Engineer: How does a small helical binder cover a patch of aromatic rings and methionines while also satisfying the polar groups around it? The target is a putative non-specific lipid-transfer protein from Stichopus japonicus.

Target sequence: MADQRSKTVTDLVRITKGFSSHQRQQLHIESVPTSSESFQCEPHFKLIEDQLKQEGAKYVAKVKAIYAFNVTHGPEGRTERWVVDVKNGNGSVQKGSKVKADCNFTVKDVDLVAIITGKLQAQAAYFGGKLKVKGNMGVAMKLPQIIPKHPKAKL

Starting minibinder, 87 residues: DDLENRVLKEIFKYAKKLLKELRKAKKKGKSNKALIKITEKWAKKIEKVLQKNAKKLPEETLEQAEQFFLNALKYVDKKFLGGSLNQ

Modelled complex:
């Protein structure tokens, strides 16, 4: 059982420095052409779908939730919805689905890509208003568990 | 799981109130010392929620909540306090 010894802001900063260890080297593999005809996030949802096809039972056992991503400011300013089901079967990803989700995110296309690739921390996006979250907050915090593993951006 | 969600929602609520009060204080030109006091007030509230529930939460959930709290303080420090917390 881990107790946090944070009575003051100073104590909290000390704990933060204890957590700020070196990160492993980052690798960026994705080379995706930017197109005005497609959402930049689309290849990333395909990667999540592929991950679920290979290891979906593992993720479903851990998460047991349905996420919706209402992605705004796509091509021609369009909004599109992706539903990532990590609750039923081995999981799935469906573009355009109207299925009710346990947790709904609203975010710009470019900001979602920044979050997925580690360039923008999800919590910073939430605090700054770039990521809107409605629904089950515990489910929202499990989101990093379904993002494809990747080297994080260097700190 | 209902407890986990309630605790996380309460922590999110306090973090939002912290940010709202800091934005208001900064718009009014309050000193850095005043902004630190506001941060300490809400940080203590979040800490109490974690302490009251630490034994009742799965360790993974407690670690997630602690990391959220630390990241909130990093954001506040960078955005409002000019790095004063990172001495």
């Amino acid at each position: 059982m881990a107790d946090q010894r944070s009575k003051t802001v100073t104590d909290l900063v000390r704990i933060t420095k204890g957590f700020s260890s070196h990160q492993r080297q980052q690798l960026h593999i994705e080379s995706v052409p930017t197109s005005s005809e497609s959402f930049q996030c689309e290849p990333h949802f395909k990667l999540i779908e592929d991950q679920l096809k290979q290891e979906g039972a593992k993720y479903v056992a851990k998460v047991k939730a349905i996420y919706a991503f209402n992605v705004t400011h796509g091509p021609e300013g369009r909004t599109e919805r992706w539903v990532v089901d990590v609750k039923n079967g081995n999981g799935s990803v469906q573009k355009g689905s109207k299925v009710k989700a346990d947790c709904n995110f609203t975010v710009k296309d470019v900001d979602l890509v920044a979050i997925i690739t580690g360039k923008l921390q999800a919590q910073a996006a939430y605090f700054g208003g770039k990521l809107k979250v409605k629904g089950n907050m515990g489910v929202a915090m499990k989101l990093p568990q379904i993002i494809p593993k990747h080297p994080k951006a260097k700190l | 799981d209902d407890l986990e969600n309630r605790v996380l929602k309460e922590i999110f609520k306090y973090a939002k109130k912290l940010l709202k009060e800091l934005r208001k204080a900064k718009k009014k030109g309050k000193s850095n010392k005043a902004l630190i006091k506001i941060t300490e007030k809400w940080a203590k509230k979040i800490e109490k929620v974690l302490q009251k529930n630490a034994k009742k939460l799965p360790e993974e959930t407690l670690e997630q909540a602690e990391q959220f709290f630390l990241n909130a303080l990093k954001y506040v420090d960078k955005k409002f306090l000019g790095g004063s917390l990172n001495q």

Analyst: Every structure and outcome here comes from prediction, and none is measured. At the start, the binder's first and third helices cover the target's Tyr126, Phe127, Met137 and Met141, with hydrogen bonds to nearby glutamines and backbone. Each trial changes the best design so far, which we call the reference, and is compared with it.

Engineer: What does serine in place of Asn86, in the binder's tail, do?

Analyst: Predicted binding is about the same, so the reference stays. The pose shifts, but neither side chain keeps up any contact with the target.

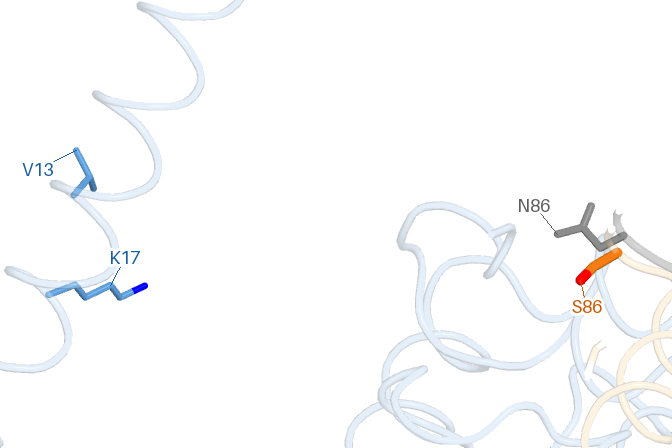
Serine in place of Asn86, with the old side chain in gray, the new one in orange, and target residues Val13 and Lys17 in blue. These views use one predicted model apiece and draw its polar contacts as dashes; some don't hold up in repeat predictions, and the text doesn't count them.

Engineer: And tryptophan in place of Ala54, in the second helix?

Analyst: The calculation disfavors it. Alanine has no lasting contact with the target, and the variant cannot be placed reliably. The bulky ring might disturb the binder's own packing, but the contacts don't explain the result.

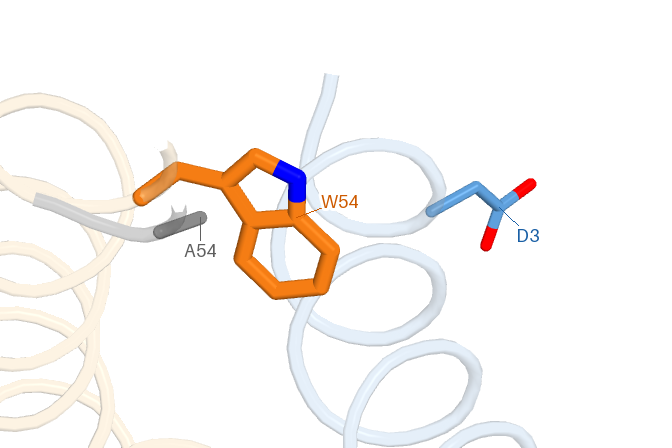
Tryptophan in place of Ala54, with target Asp3.

Engineer: What about tyrosine in place of Leu70, in the third helix?

Analyst: It ties with the reference in silico and is not kept. Leucine doesn't engage the target, and tyrosine, in a shifted pose, only grazes the target's Ser20.

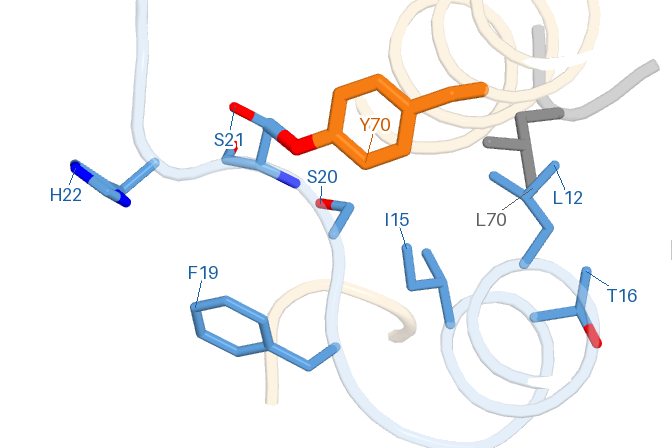
Tyrosine in place of Leu70, with target residues including Phe19, Ser20 and Ser21.

Engineer: Phenylalanine in place of Leu8, in the first helix?

Analyst: That is predicted to stabilize the complex, and the variant becomes the reference. Leucine rests against the target's Met141 alone, while phenylalanine also reaches Met137 and Gly138. A broad ring plausibly suits a surface of flexible methionines and the backbone that glycine leaves exposed. Elsewhere, binder Asn5 now touches target Asn136, and binder Phe68 gains a backbone hydrogen bond to target Gln123.

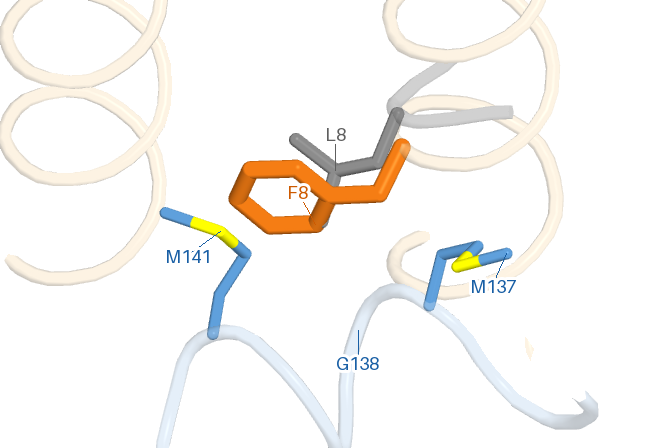
Phenylalanine in place of Leu8, with target Met137, Gly138 and Met141.

Engineer: How does asparagine in place of Lys16, further along that helix, fare?

Analyst: It is predicted to bind far better, and is carried forward with Phe8. Lysine simply lies against the target's Tyr126. Asparagine keeps that contact and adds a hydrogen bond to the same residue as the pose shifts. Its short amide probably meets the tyrosine more precisely than a long, flexible, charged chain can.

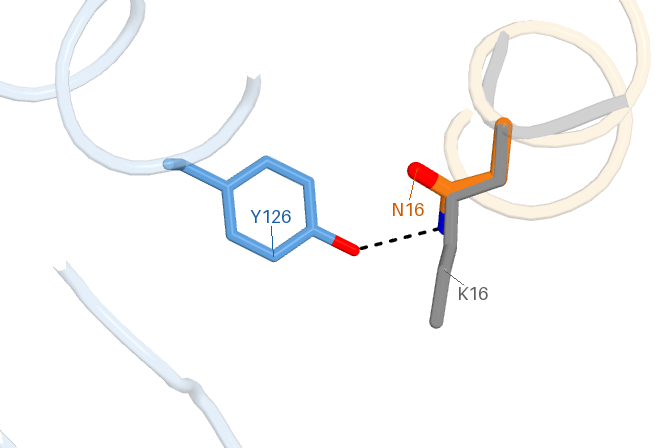
Asparagine in place of Lys16, with target Tyr126 and the old binder laid onto the new pose.

Engineer: And at that same position, leucine in place of Asn16?

Analyst: Leucine underperforms in silico, so asparagine stays. It still touches the target's Tyr126, but its side chain cannot form the hydrogen bond. A bond that the reference makes between binder Asp2 and target Asn136 also goes. Since the two side chains are similar in size, polar pairing seems to be what matters here.

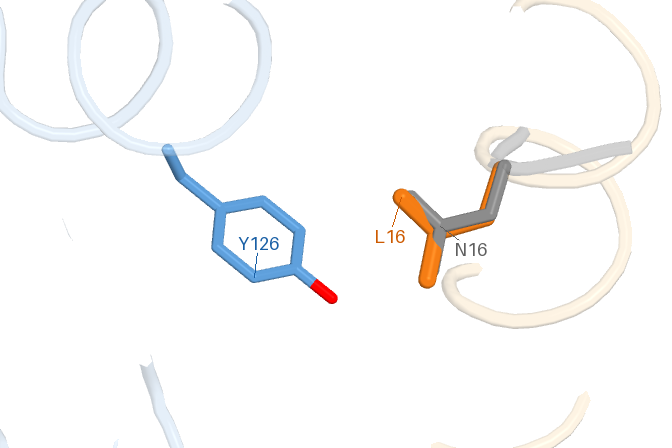
Leucine in place of Asn16, with target Tyr126.

Engineer: What happens with isoleucine in place of Asn5, early in the first helix?

Analyst: That variant is expected to be a far weaker binder and is dropped. Asparagine sits against the target's Asn136 and hydrogen-bonds to the backbone of Met137. Isoleucine touches target Gly138 instead, and the binder adopts a different pose. The amide may help fix the helix in position, through a bond that a hydrocarbon cannot supply.

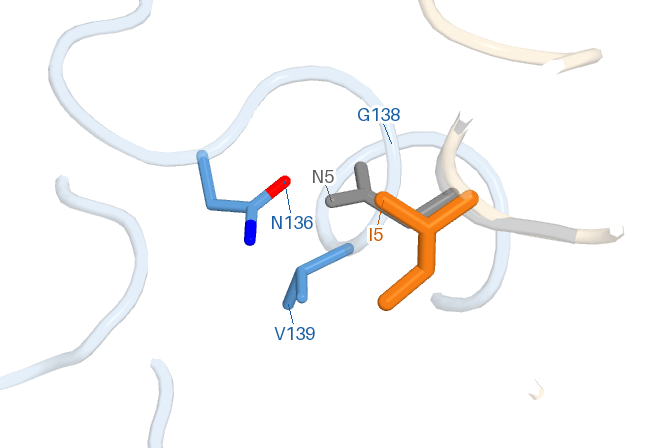
Isoleucine in place of Asn5, with target Asn136, Gly138 and Val139 and the old binder laid onto the new pose.

Engineer: Leucine in place of Phe12, midway along that helix?

Analyst: The change is predicted to destabilize the complex greatly. Phenylalanine spans the target's Tyr126, Met137 and Met141. Leucine holds the first two but loses Met141, and the pose shifts. Being hydrophobic is apparently not enough without the ring's reach, and Phe12 remains.

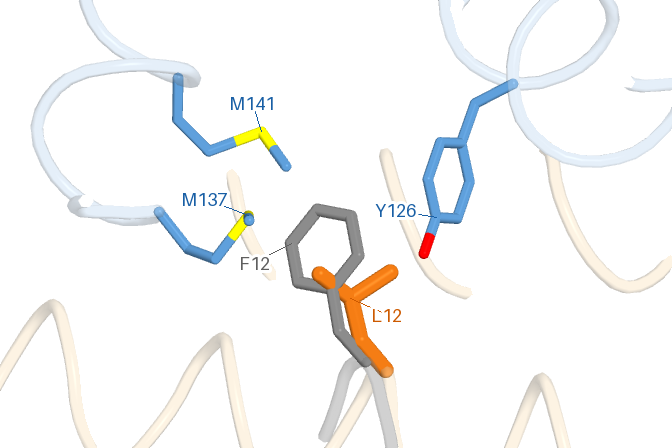
Leucine in place of Phe12, with target Tyr126, Met137 and Met141.

Engineer: What about methionine in place of Ala15, a turn further on?

Analyst: It is strongly disfavored by the calculation. Both residues touch the target's Phe127, but with methionine the pose shifts and hydrogen bonds disappear elsewhere: from binder Asp2 to target Asn136, and from the binder's Asn71 and Phe68 backbone to target Gln123. The longer chain probably crowds a spot where alanine fits, pushing other contacts out of alignment.

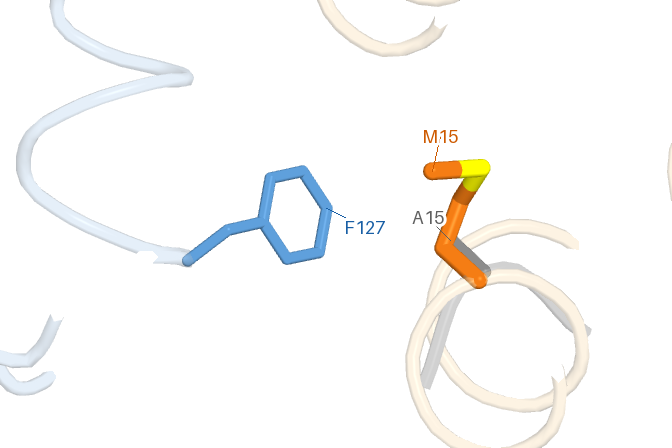
Methionine in place of Ala15, with target Phe127 and the old binder laid onto the new pose.

Engineer: In the third helix, how does asparagine in place of Phe68 do?

Analyst: It is predicted to bind far worse, leaving the reference as it is. Besides its backbone hydrogen bond, phenylalanine nestles against the target's Gln123, Phe127 and Met141. The variant's placement is too uncertain to give contacts, but a small polar amide presumably cannot fill this largely nonpolar space.

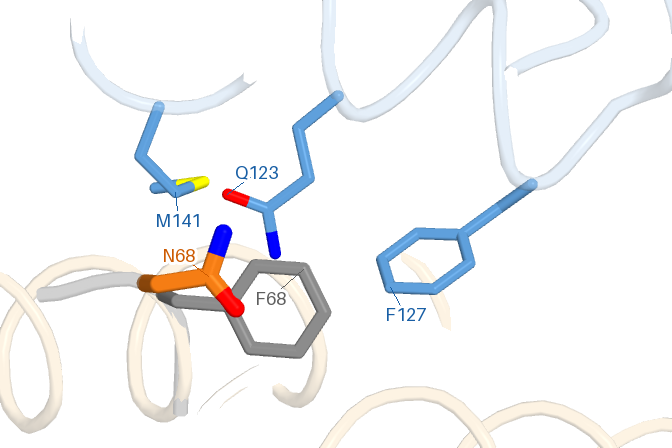
Asparagine in place of Phe68, laid onto the earlier design's pose, with target Gln123, Phe127 and Met141.

Engineer: And leucine in place of Ala72, on the next turn?

Analyst: This one outperforms the reference in silico and replaces it, so Leu72 joins Phe8 and Asn16. Alanine and leucine both contact the target's Phe127, and leucine may cover the ring more fully. The contacts alone don't explain the gain, though. As the pose shifts, binder Ala15 leaves that ring, and the hydrogen bonds from the binder's Asp2 and Phe68 backbone are lost.

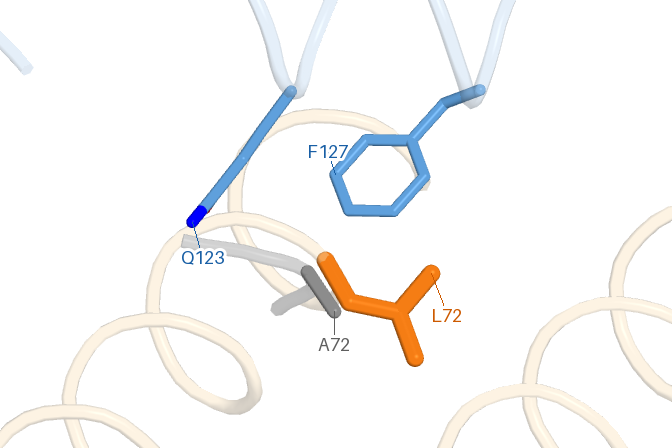
Leucine in place of Ala72, with target Gln123 and Phe127.

Engineer: Methionine in place of Leu19, back in the first helix?

Analyst: The variant is expected to be a weaker binder and is set aside. Either side chain meets the target's Phe127. In the shifted pose, binder Phe68 even regains its backbone bond to target Gln123, and binder Asn71 settles against that glutamine. The contacts therefore don't account for the loss, though branched leucine may fit the ring better than flexible methionine.

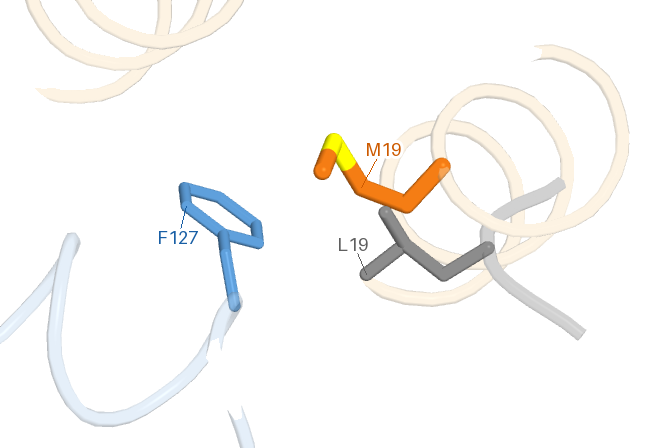
Methionine in place of Leu19, with target Phe127.

Engineer: What does arginine in place of Glu63, in the third helix, do?

Analyst: The calculation has no real preference, so glutamate stays. The pose shifts, but neither residue has a steady partner on the target, which may be why reversing the charge matters so little.

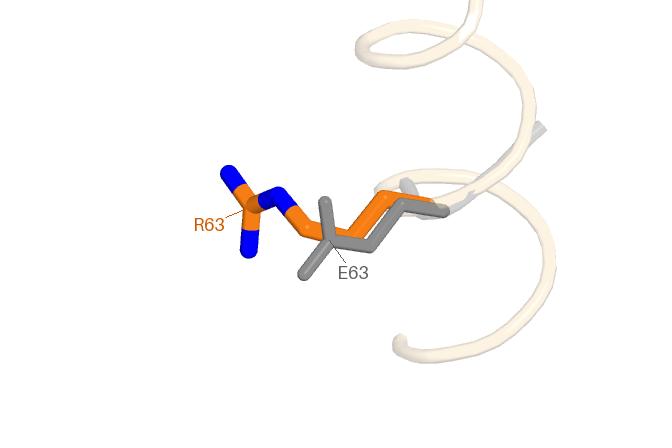
Arginine in place of Glu63, with no target residue close enough to be drawn.

Engineer: And next door, valine in place of Leu62?

Analyst: Predicted binding is essentially unchanged, and the reference stands. Neither side chain engages the target, and the shorter one appears tolerated despite a shift in pose.

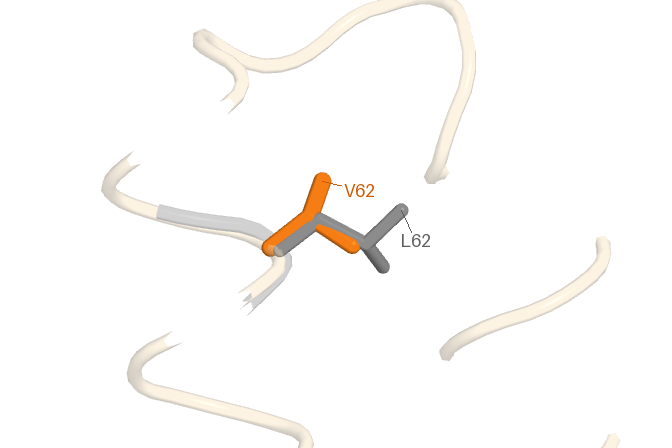
Valine in place of Leu62, with no target residue near enough to show.

Engineer: What about histidine in place of Tyr75, later in that helix?

Analyst: It underperforms in silico, so tyrosine is retained. In the reference, tyrosine lies across the target's Phe127 and Gly128. Histidine keeps only Phe127, and the pose shifts. The smaller, more polar ring likely covers this surface less well.

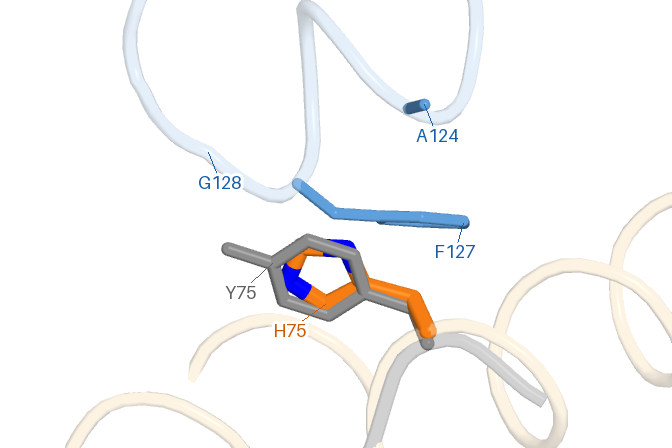
Histidine in place of Tyr75, with target Ala124, Phe127 and Gly128.

Engineer: Which design comes out best overall?

Analyst: The one with phenylalanine in place of Leu8, asparagine in place of Lys16 and leucine in place of Ala72. It is predicted to bind far better than the start, and its interface is modelled with confidence.

Final sequence: DDLENRVFKEIFKYANKLLKELRKAKKKGKSNKALIKITEKWAKKIEKVLQKNAKKLPEETLEQAEQFFLNLLKYVDKKFLGGSLNQ

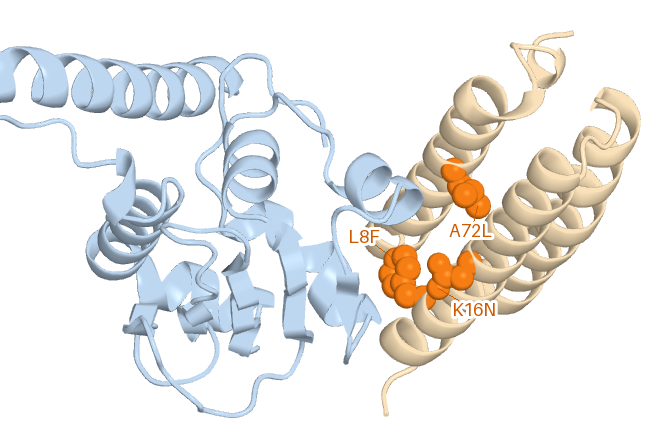
The whole final complex, with the target in pale blue, the binder in pale orange and the side chains that differ from the start as orange spheres.

Engineer: So what does this target want from a binder?

Analyst: The predictions favor aromatic rings at binder positions 8, 12 and 68, which converge on the target's Met141 and spread over Met137, Tyr126 and Phe127. They also favor surrounding the target's Phe127 with the binder's Leu19, Leu72 and Tyr75, while keeping position 15 small.

Around that nonpolar center, they favor short amides at binder positions 5 and 16, which bond to the target's Met137 backbone and Tyr126 respectively. Binder Arg23 and Asn71 add bonds to the target's Phe127 backbone and Gln123, although no trial tests them.

The calculations argue against replacing those two short amides with hydrocarbons, shrinking the aromatic side chains, or putting methionine at binder position 15 or 19 or tryptophan at 54. The changes tried at binder positions 62, 63, 70 and 86, which have little or no contact with the target, make no appreciable predicted difference.